# Side-chain substitutions in a minibinder against a Streptomyces PucR family regulator

The site on this PucR family transcriptional regulator from Streptomyces posed a problem of mixed chemistry. Its helices presented leucine, alanine, threonine, arginine and a tryptophan, while the adjoining loops carried more arginines and an aspartate. A binder had to cover the nonpolar surface while leaving those charges paired or solvated.

Target sequence: MTGPELAESLLRETDDAGVRAATRLLGAYDDGSWLRRLMEDRTLETAADRPMIKRSGAHRSVDWEALGRLMLTLGWSRRASRSEVAVLEVAASLVGGCAVRLRQVVEALDEAELRLVLRAVEEAADGRRT

Starting minibinder, 94 residues: SISSAEAIARLEAEYEEGSATLGKTAKKLKAKKGKISKEELEKELQKQLKKNLEEFQKLVDSLPQEEEVLDAADPILVLMLRDYTRNYDFVFKN

Backbone model:
């Protein structure tokens, strides 16, 4: 399953434009590596003291509250690269309105990664036009 | 200079001290429910976590910069966040 396909599987019950854009960003970045970690990495589950993926009946979604807490320590970790932190910060910002420092994001991302972020921002804006 | 094992033991001791302080802060904040806003309670709890992270990083920076020592810090960061999550639940959930 590709990262984008994984992202779509986590969106079936979500109408929030920011949540949809953030989930797709994480699906596109590094072939969904963040989404795979949220599903499979037991250290993240330990840190959150709960699964990072919520179940609601037959559907699954990212636990954005738990992910927001992860951000409190992520920048101190040697196991997350600067681009990984930046992408996750942008995703959390799209969902919960957490501030990001754009200069730090631009400095952390290569050209292709930055285009993914810009597309996510555009998608979030377009999705609010209803 | 100290051994990697001694360095890791110091990291674990710093974690334990910070964990105890966070728990004491959480108890004080729980007693203040209803007197100050949820936003202020959460801000104070996060402030204690950030203080603990800063003290922990100072210790890491003072120790031998060997891979084994630096690699031991990440599991402790996981525990620090877990402790924050559990203390958050203690303060805000009944």
């Amino acid at each position: 399953m590709t990262g984008p396909e994984l992202a779509e599987s986590l969106l079936r019950e979500t109408d929030d434009a920011g949540v949809r854009a953030a989930t797709r960003l994480l699906g596109a970045y590094d072939d969904g590596s963040w989404l795979r970690r949220l599903m499979e990495d037991r250290t993240l589950e330990t840190a959150a003291d709960r699964p990072m993926i919520k179940r609601s009946g037959a559907h699954r979604s990212v636990d954005w509250e738990a992910l927001g807490r992860l951000m409190l320590t992520l920048g101190w970790s040697r196991r997350a690269s600067r681009s990984e932190v930046a992408v996750l910060e942008v995703a959390a910002s799209l969902v919960g309105g957490c501030a990001v420092r754009l200069r730090q994001v631009v400095e952390a991302l290569d050209e292709a990664e930055l285009r993914l972020v810009l597309r996510a921002v555009e998608e979030a804006a377009d999705g609010r036009r209803t | 200079s100290i051994s990697s094992a001694e360095a890791i033991a110091r990291l674990e001791a710093e974690y334990e001290e910070g964990s105890a302080t966070l728990g004491k802060t959480a108890k004080k904040l729980k007693a203040k429910k209803g007197k100050i806003s949820k936003e202020e309670l959460e801000k104070e709890l996060q402030k204690q976590l950030k203080k603990n992270l800063e003290e922990f990083q100072k210790l890491v920076d003072s120790l031998p910069q060997e891979e084994e020592v630096l690699d031991a810090a990440d599991p402790i960061l996981v525990l620090m966040l877990r402790d924050y999550t559990r203390n958050y639940d203690f303060v805000f959930k009944n």

All structures and binding effects described here came from computation, and none was measured. In each round, a script made one substitution in the incumbent, the best design up to that point.

Round 1. K50Q, in the binder's second helix, improved predicted binding. Lys50 had made no lasting contact, and Gln50 only grazed target Trp76, while binder Arg82 lost its packing against target Thr46. These contacts hardly explained the gain, though removing a positive charge near an arginine-rich site may have helped. The variant became the incumbent.

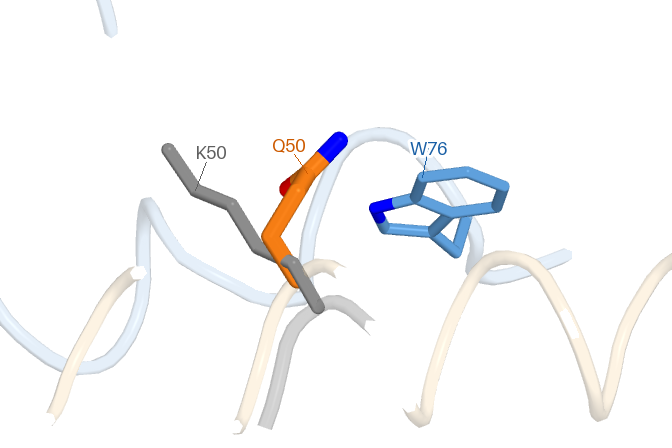
K50Q beside target Trp76, with the old side chain in gray, the new one in orange and the target in blue. Each close-up shows one of several predicted models, with close polar atoms joined by dashes; the description keeps to bonds found in a majority of the models.

Round 2. K43A, earlier in the same helix, left predicted binding essentially unchanged. Neither lysine nor alanine engaged the target. Binder Lys93 no longer sat near the like charges of target Arg50 and Arg69, but this brought no evident benefit, and the incumbent stayed.

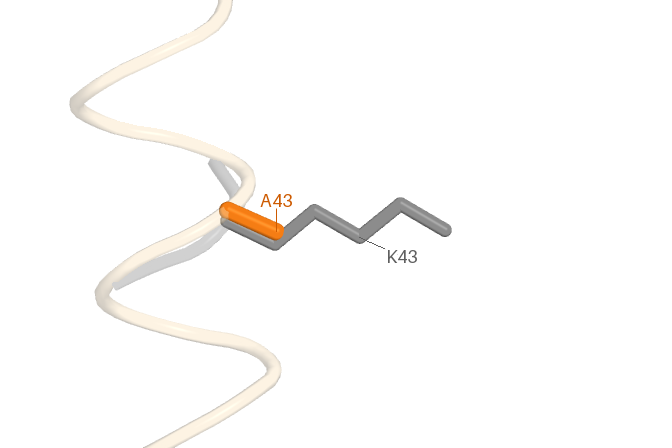
K43A, with no target residue near enough to be drawn.

Round 3. With L70F, in the third helix, the design was predicted to bind far more weakly. Binder Leu70 had rested against target Arg78, whereas the phenylalanine found no steady partner and the binder adopted a different pose. A leucine can lie along the aliphatic stem of an arginine, and the broader, rigid ring probably did not fit the same space.

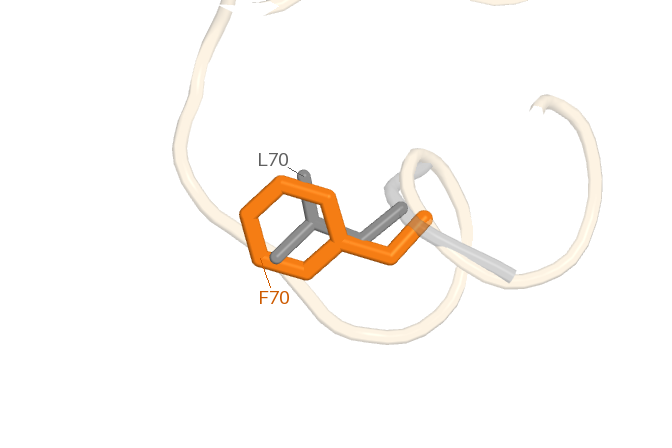
L70F, with the old binder laid onto the new pose and no target residue near enough to be drawn.

Round 4. L49F, in the second helix, came out behind in the prediction. The ring kept the leucine's contact with target Leu72 and also reached Thr73, but binder Tyr88 came away from target Arg69. The extra bulk may have bought a local contact at the expense of fit elsewhere.

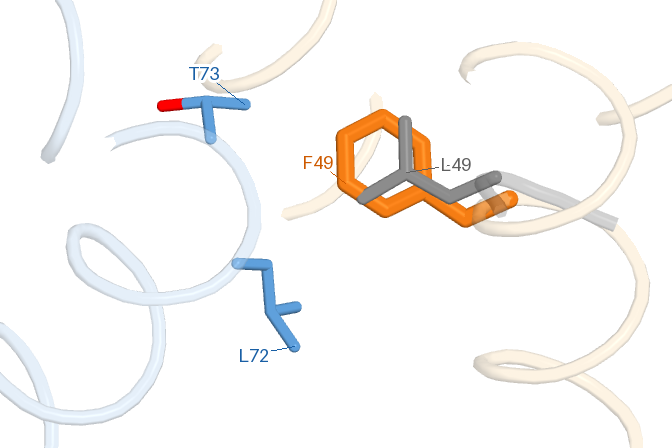
L49F with target Leu72 and Thr73.

Round 5. Predicted binding was greatly reduced by D74A, in the third helix. Binder Asp74 had lain against target Arg79, and with alanine there the complex could not be modelled with confidence. The likely reason was the loss of a carboxylate facing the target's positive Arg78–Arg79 loop.

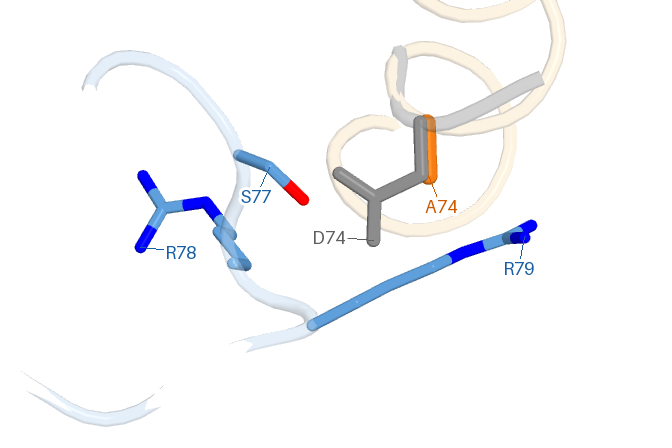
D74A laid onto the earlier pose, with target Ser77, Arg78 and Arg79.

Round 6. The modelled interface deteriorated with L53F, in the second helix. Leucine had touched target Thr73 and Trp76, whereas phenylalanine touched Leu72 and Thr73. Binder Glu54 and Gln57 also left the tryptophan, and binder Leu70 left target Arg78. New contacts, including a salt bridge from binder Asp74 to that arginine, did not compensate, which suggested that covering the large indole surface mattered.

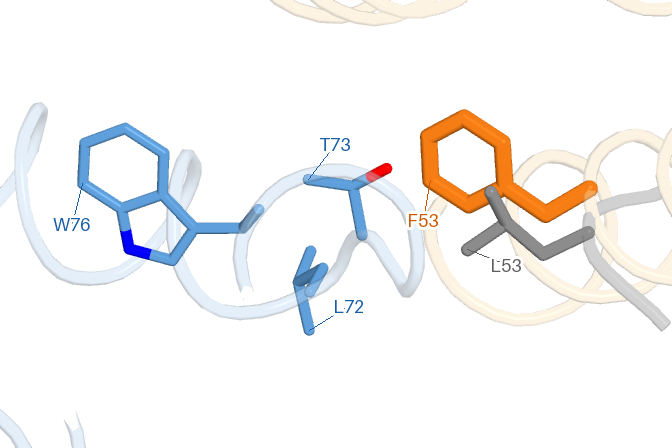
L53F with target Leu72, Thr73 and Trp76.

Round 7. R82K, in the third helix, fell far behind in the prediction. Binder Arg82 had packed against target Ala47 and Asp49 and shared a backbone hydrogen bond with Ala47. The lysine variant had no reliable placement on the target. Since lysine preserves both the charge and the backbone, the reach and flat guanidinium group of arginine were presumably what counted.

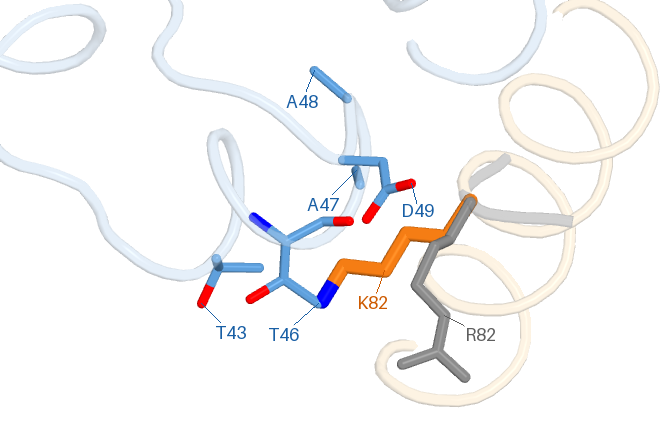
R82K laid onto the earlier pose, with target Thr43 and Thr46 through Asp49.

Round 8. With L81A, also in the third helix, the design was predicted to bind far more tightly. Binder Leu81 had contacted target Ala47, Arg69, Leu70 and Thr73. Alanine kept only Ala47 and Thr73, while binder Leu49 now reached Thr73 as well. The leucine had probably been too large for this spot between target helices, and a methyl group may have let the surrounding surfaces settle together. L81A joined K50Q in the incumbent.

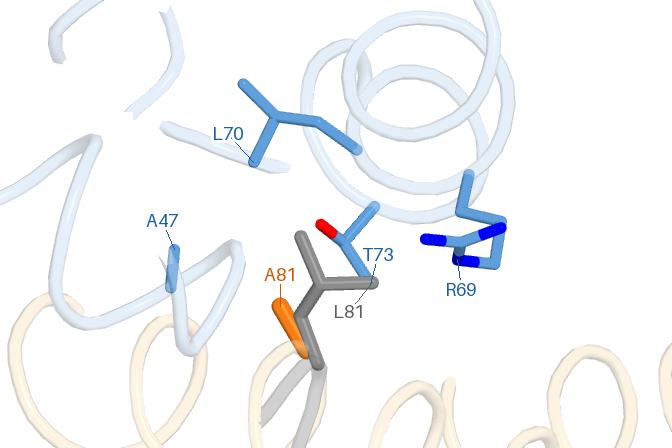
L81A among target Ala47, Arg69, Leu70 and Thr73.

Round 9. Y84E, a turn further along, sharply reduced predicted binding. The tyrosine had lain against target Arg69 and Leu72, but glutamate touched only Thr73. Binder Gln46 and Leu49 also lost target Leu72, and binder Leu53 lost target Trp76. Even with an arginine nearby, a carboxylate was apparently a poor replacement for a ring covering nonpolar surface.

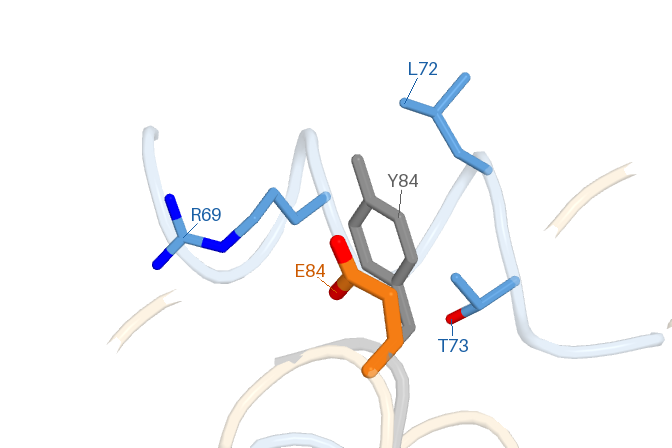
Y84E with target Arg69, Leu72 and Thr73.

Round 10. L49R came out behind the incumbent in the prediction. Binder Leu49 had packed against target Leu72 and Thr73. In the altered pose, the arginine instead met target Glu111 and lay near the like charge of Arg115. Taken with L49F, this suggested that the position suited a nonpolar side chain of moderate size.

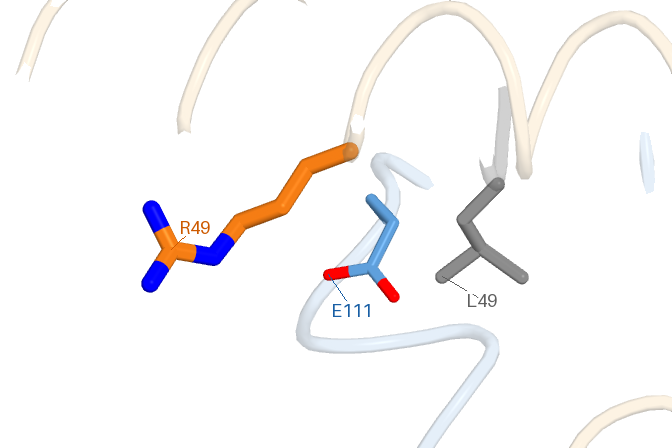
L49R with target Glu111, the old binder laid onto the new pose.

Round 11. A81F made the modelled interface deteriorate severely. Phenylalanine touched target Ala47 and Thr73, just as alanine had. Binder Thr85 gained a hydrogen bond to the backbone of target Ala47, but binder Leu70 lost target Arg78. A ring in this spot plausibly disturbed the seating of the third helix.

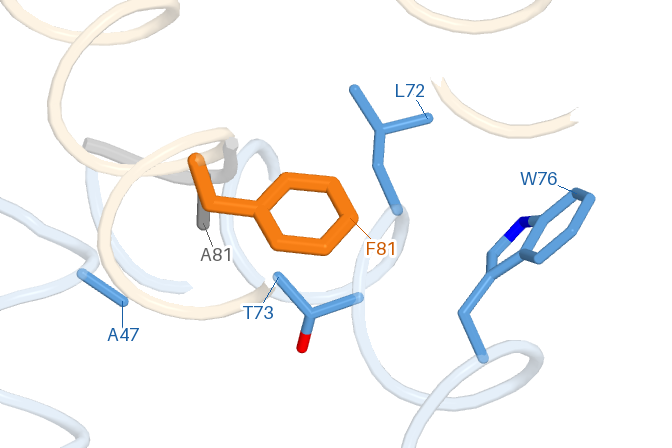
A81F with target Ala47, Leu72, Thr73 and Trp76.

Round 12. A81M was predicted to bind far more weakly. Methionine added target Arg69 and Leu70 to alanine's contacts with Ala47 and Thr73, restoring the set made by the original leucine. Even a flexible side chain fared badly, pointing to size as the limitation and showing that more contacts need not mean a better fit.

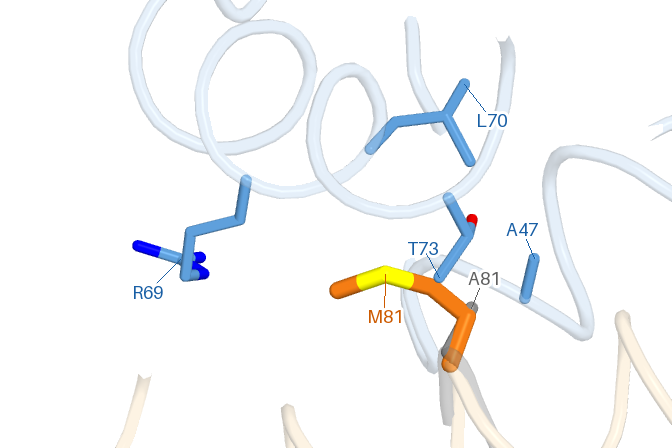
A81M among target Ala47, Arg69, Leu70 and Thr73.

Round 13. Predicted binding was about the same with Q50M. Methionine exchanged glutamine's glancing contact with target Trp76 for packing against Leu72. That two different neutral residues performed alike supported the idea that the earlier gain came from removing lysine. The incumbent kept Gln50.

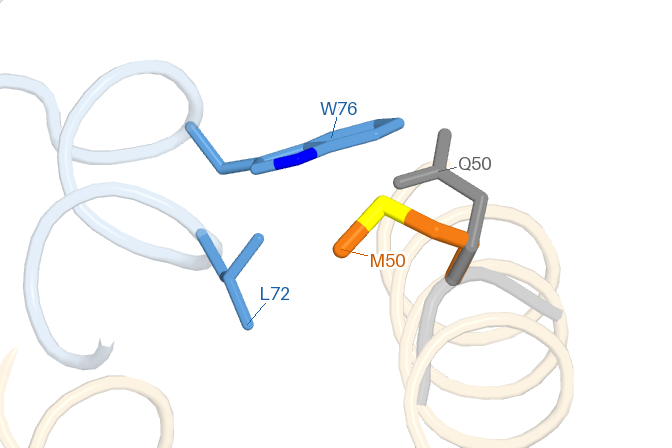
Q50M with target Leu72 and Trp76.

Round 14. P75D, in the third helix, came out ahead in the prediction. Proline had made no steady contact, whereas aspartate formed a salt bridge with target Arg79. Binder Asp74 gained packing against target Arg78 and a hydrogen bond to its backbone, while binder Leu70 lost a backbone hydrogen bond to that residue. Charge pairing probably helped, although removing a proline from a helix could also have contributed. The substitution was carried forward.

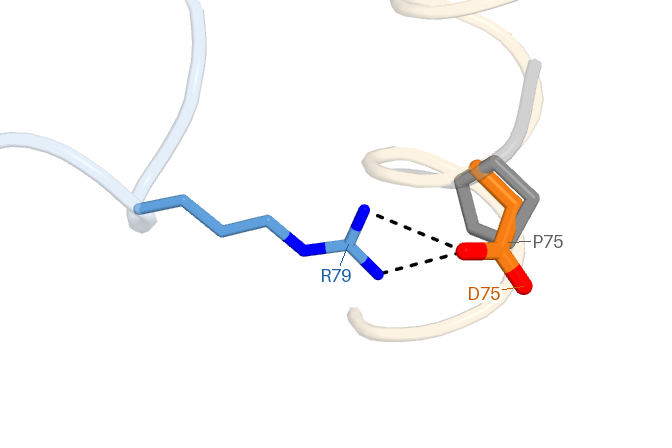
P75D with target Arg79.

Round 15. K93N, in the binder's terminal loop, made no appreciable difference to predicted binding. Lysine had sat near the like charge of target Arg50, and asparagine made no lasting contact. Any repulsion was probably weak so close to the chain end, and the incumbent kept Lys93.

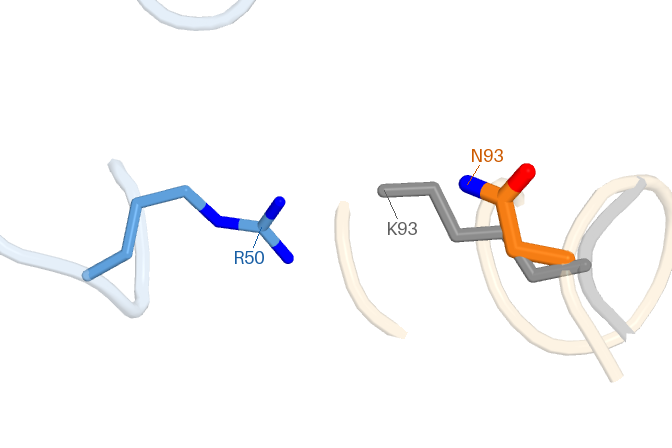
K93N with target Arg50.

Round 16. A81F, now tried with Asp75 present in the binder, greatly reduced predicted binding. Beyond alanine's partners, target Ala47 and Thr73, the ring reached Ala48, Arg69 and Leu70. Meanwhile binder Leu49 lost target Thr73, and binder Arg82 lost its packing against target Asp49. Bulk here again seemed to cost contacts elsewhere, and Ala81 stayed.

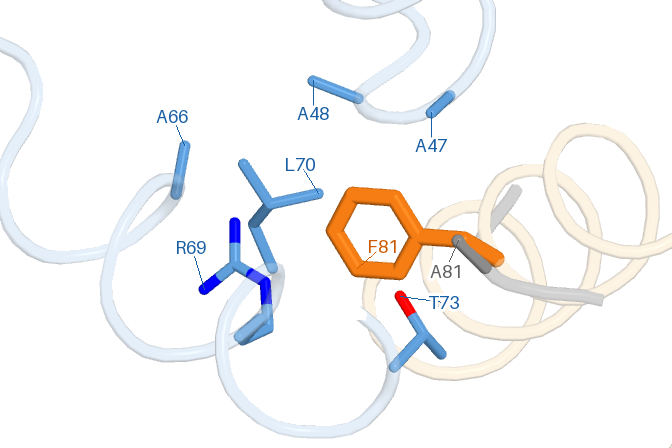
A81F among target Ala47, Ala48, Ala66, Arg69, Leu70 and Thr73.

The best design overall was that of round 14, carrying K50Q, P75D and L81A. It was predicted to bind far more tightly than the starting design, and its interface was modelled with confidence.

Final sequence: SISSAEAIARLEAEYEEGSATLGKTAKKLKAKKGKISKEELEKELQKQLQKNLEEFQKLVDSLPQEEEVLDAADDILVLMARDYTRNYDFVFKN

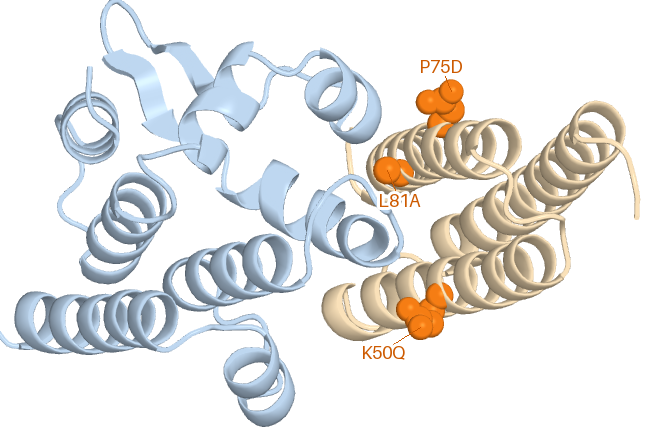
The final complex, with the target in pale blue, the binder in pale orange and the side chains from K50Q, P75D and L81A as orange spheres.

The predictions favored a binder whose second and third helices matched the site patch by patch. Opposite target Arg78 and Arg79, they favored acidic side chains at binder positions 74 and 75, together with leucine at 70. Binder Glu67 and Asp71 also formed salt bridges there but were never varied. Over target Leu72, Thr73 and Trp76, the preferred binder residues were Leu49, Leu53 and the aromatic Tyr84, with a neutral residue at 50. Against target Ala47, the binder did best with a small alanine at 81 and an arginine at 82 that also reached target Asp49. The things to avoid in the binder, by these predictions, were phenylalanine in place of the interface leucines, arginine at 49, glutamate at 84, lysine at 50 or 82, loss of the carboxylate at 74, and a large side chain at 81.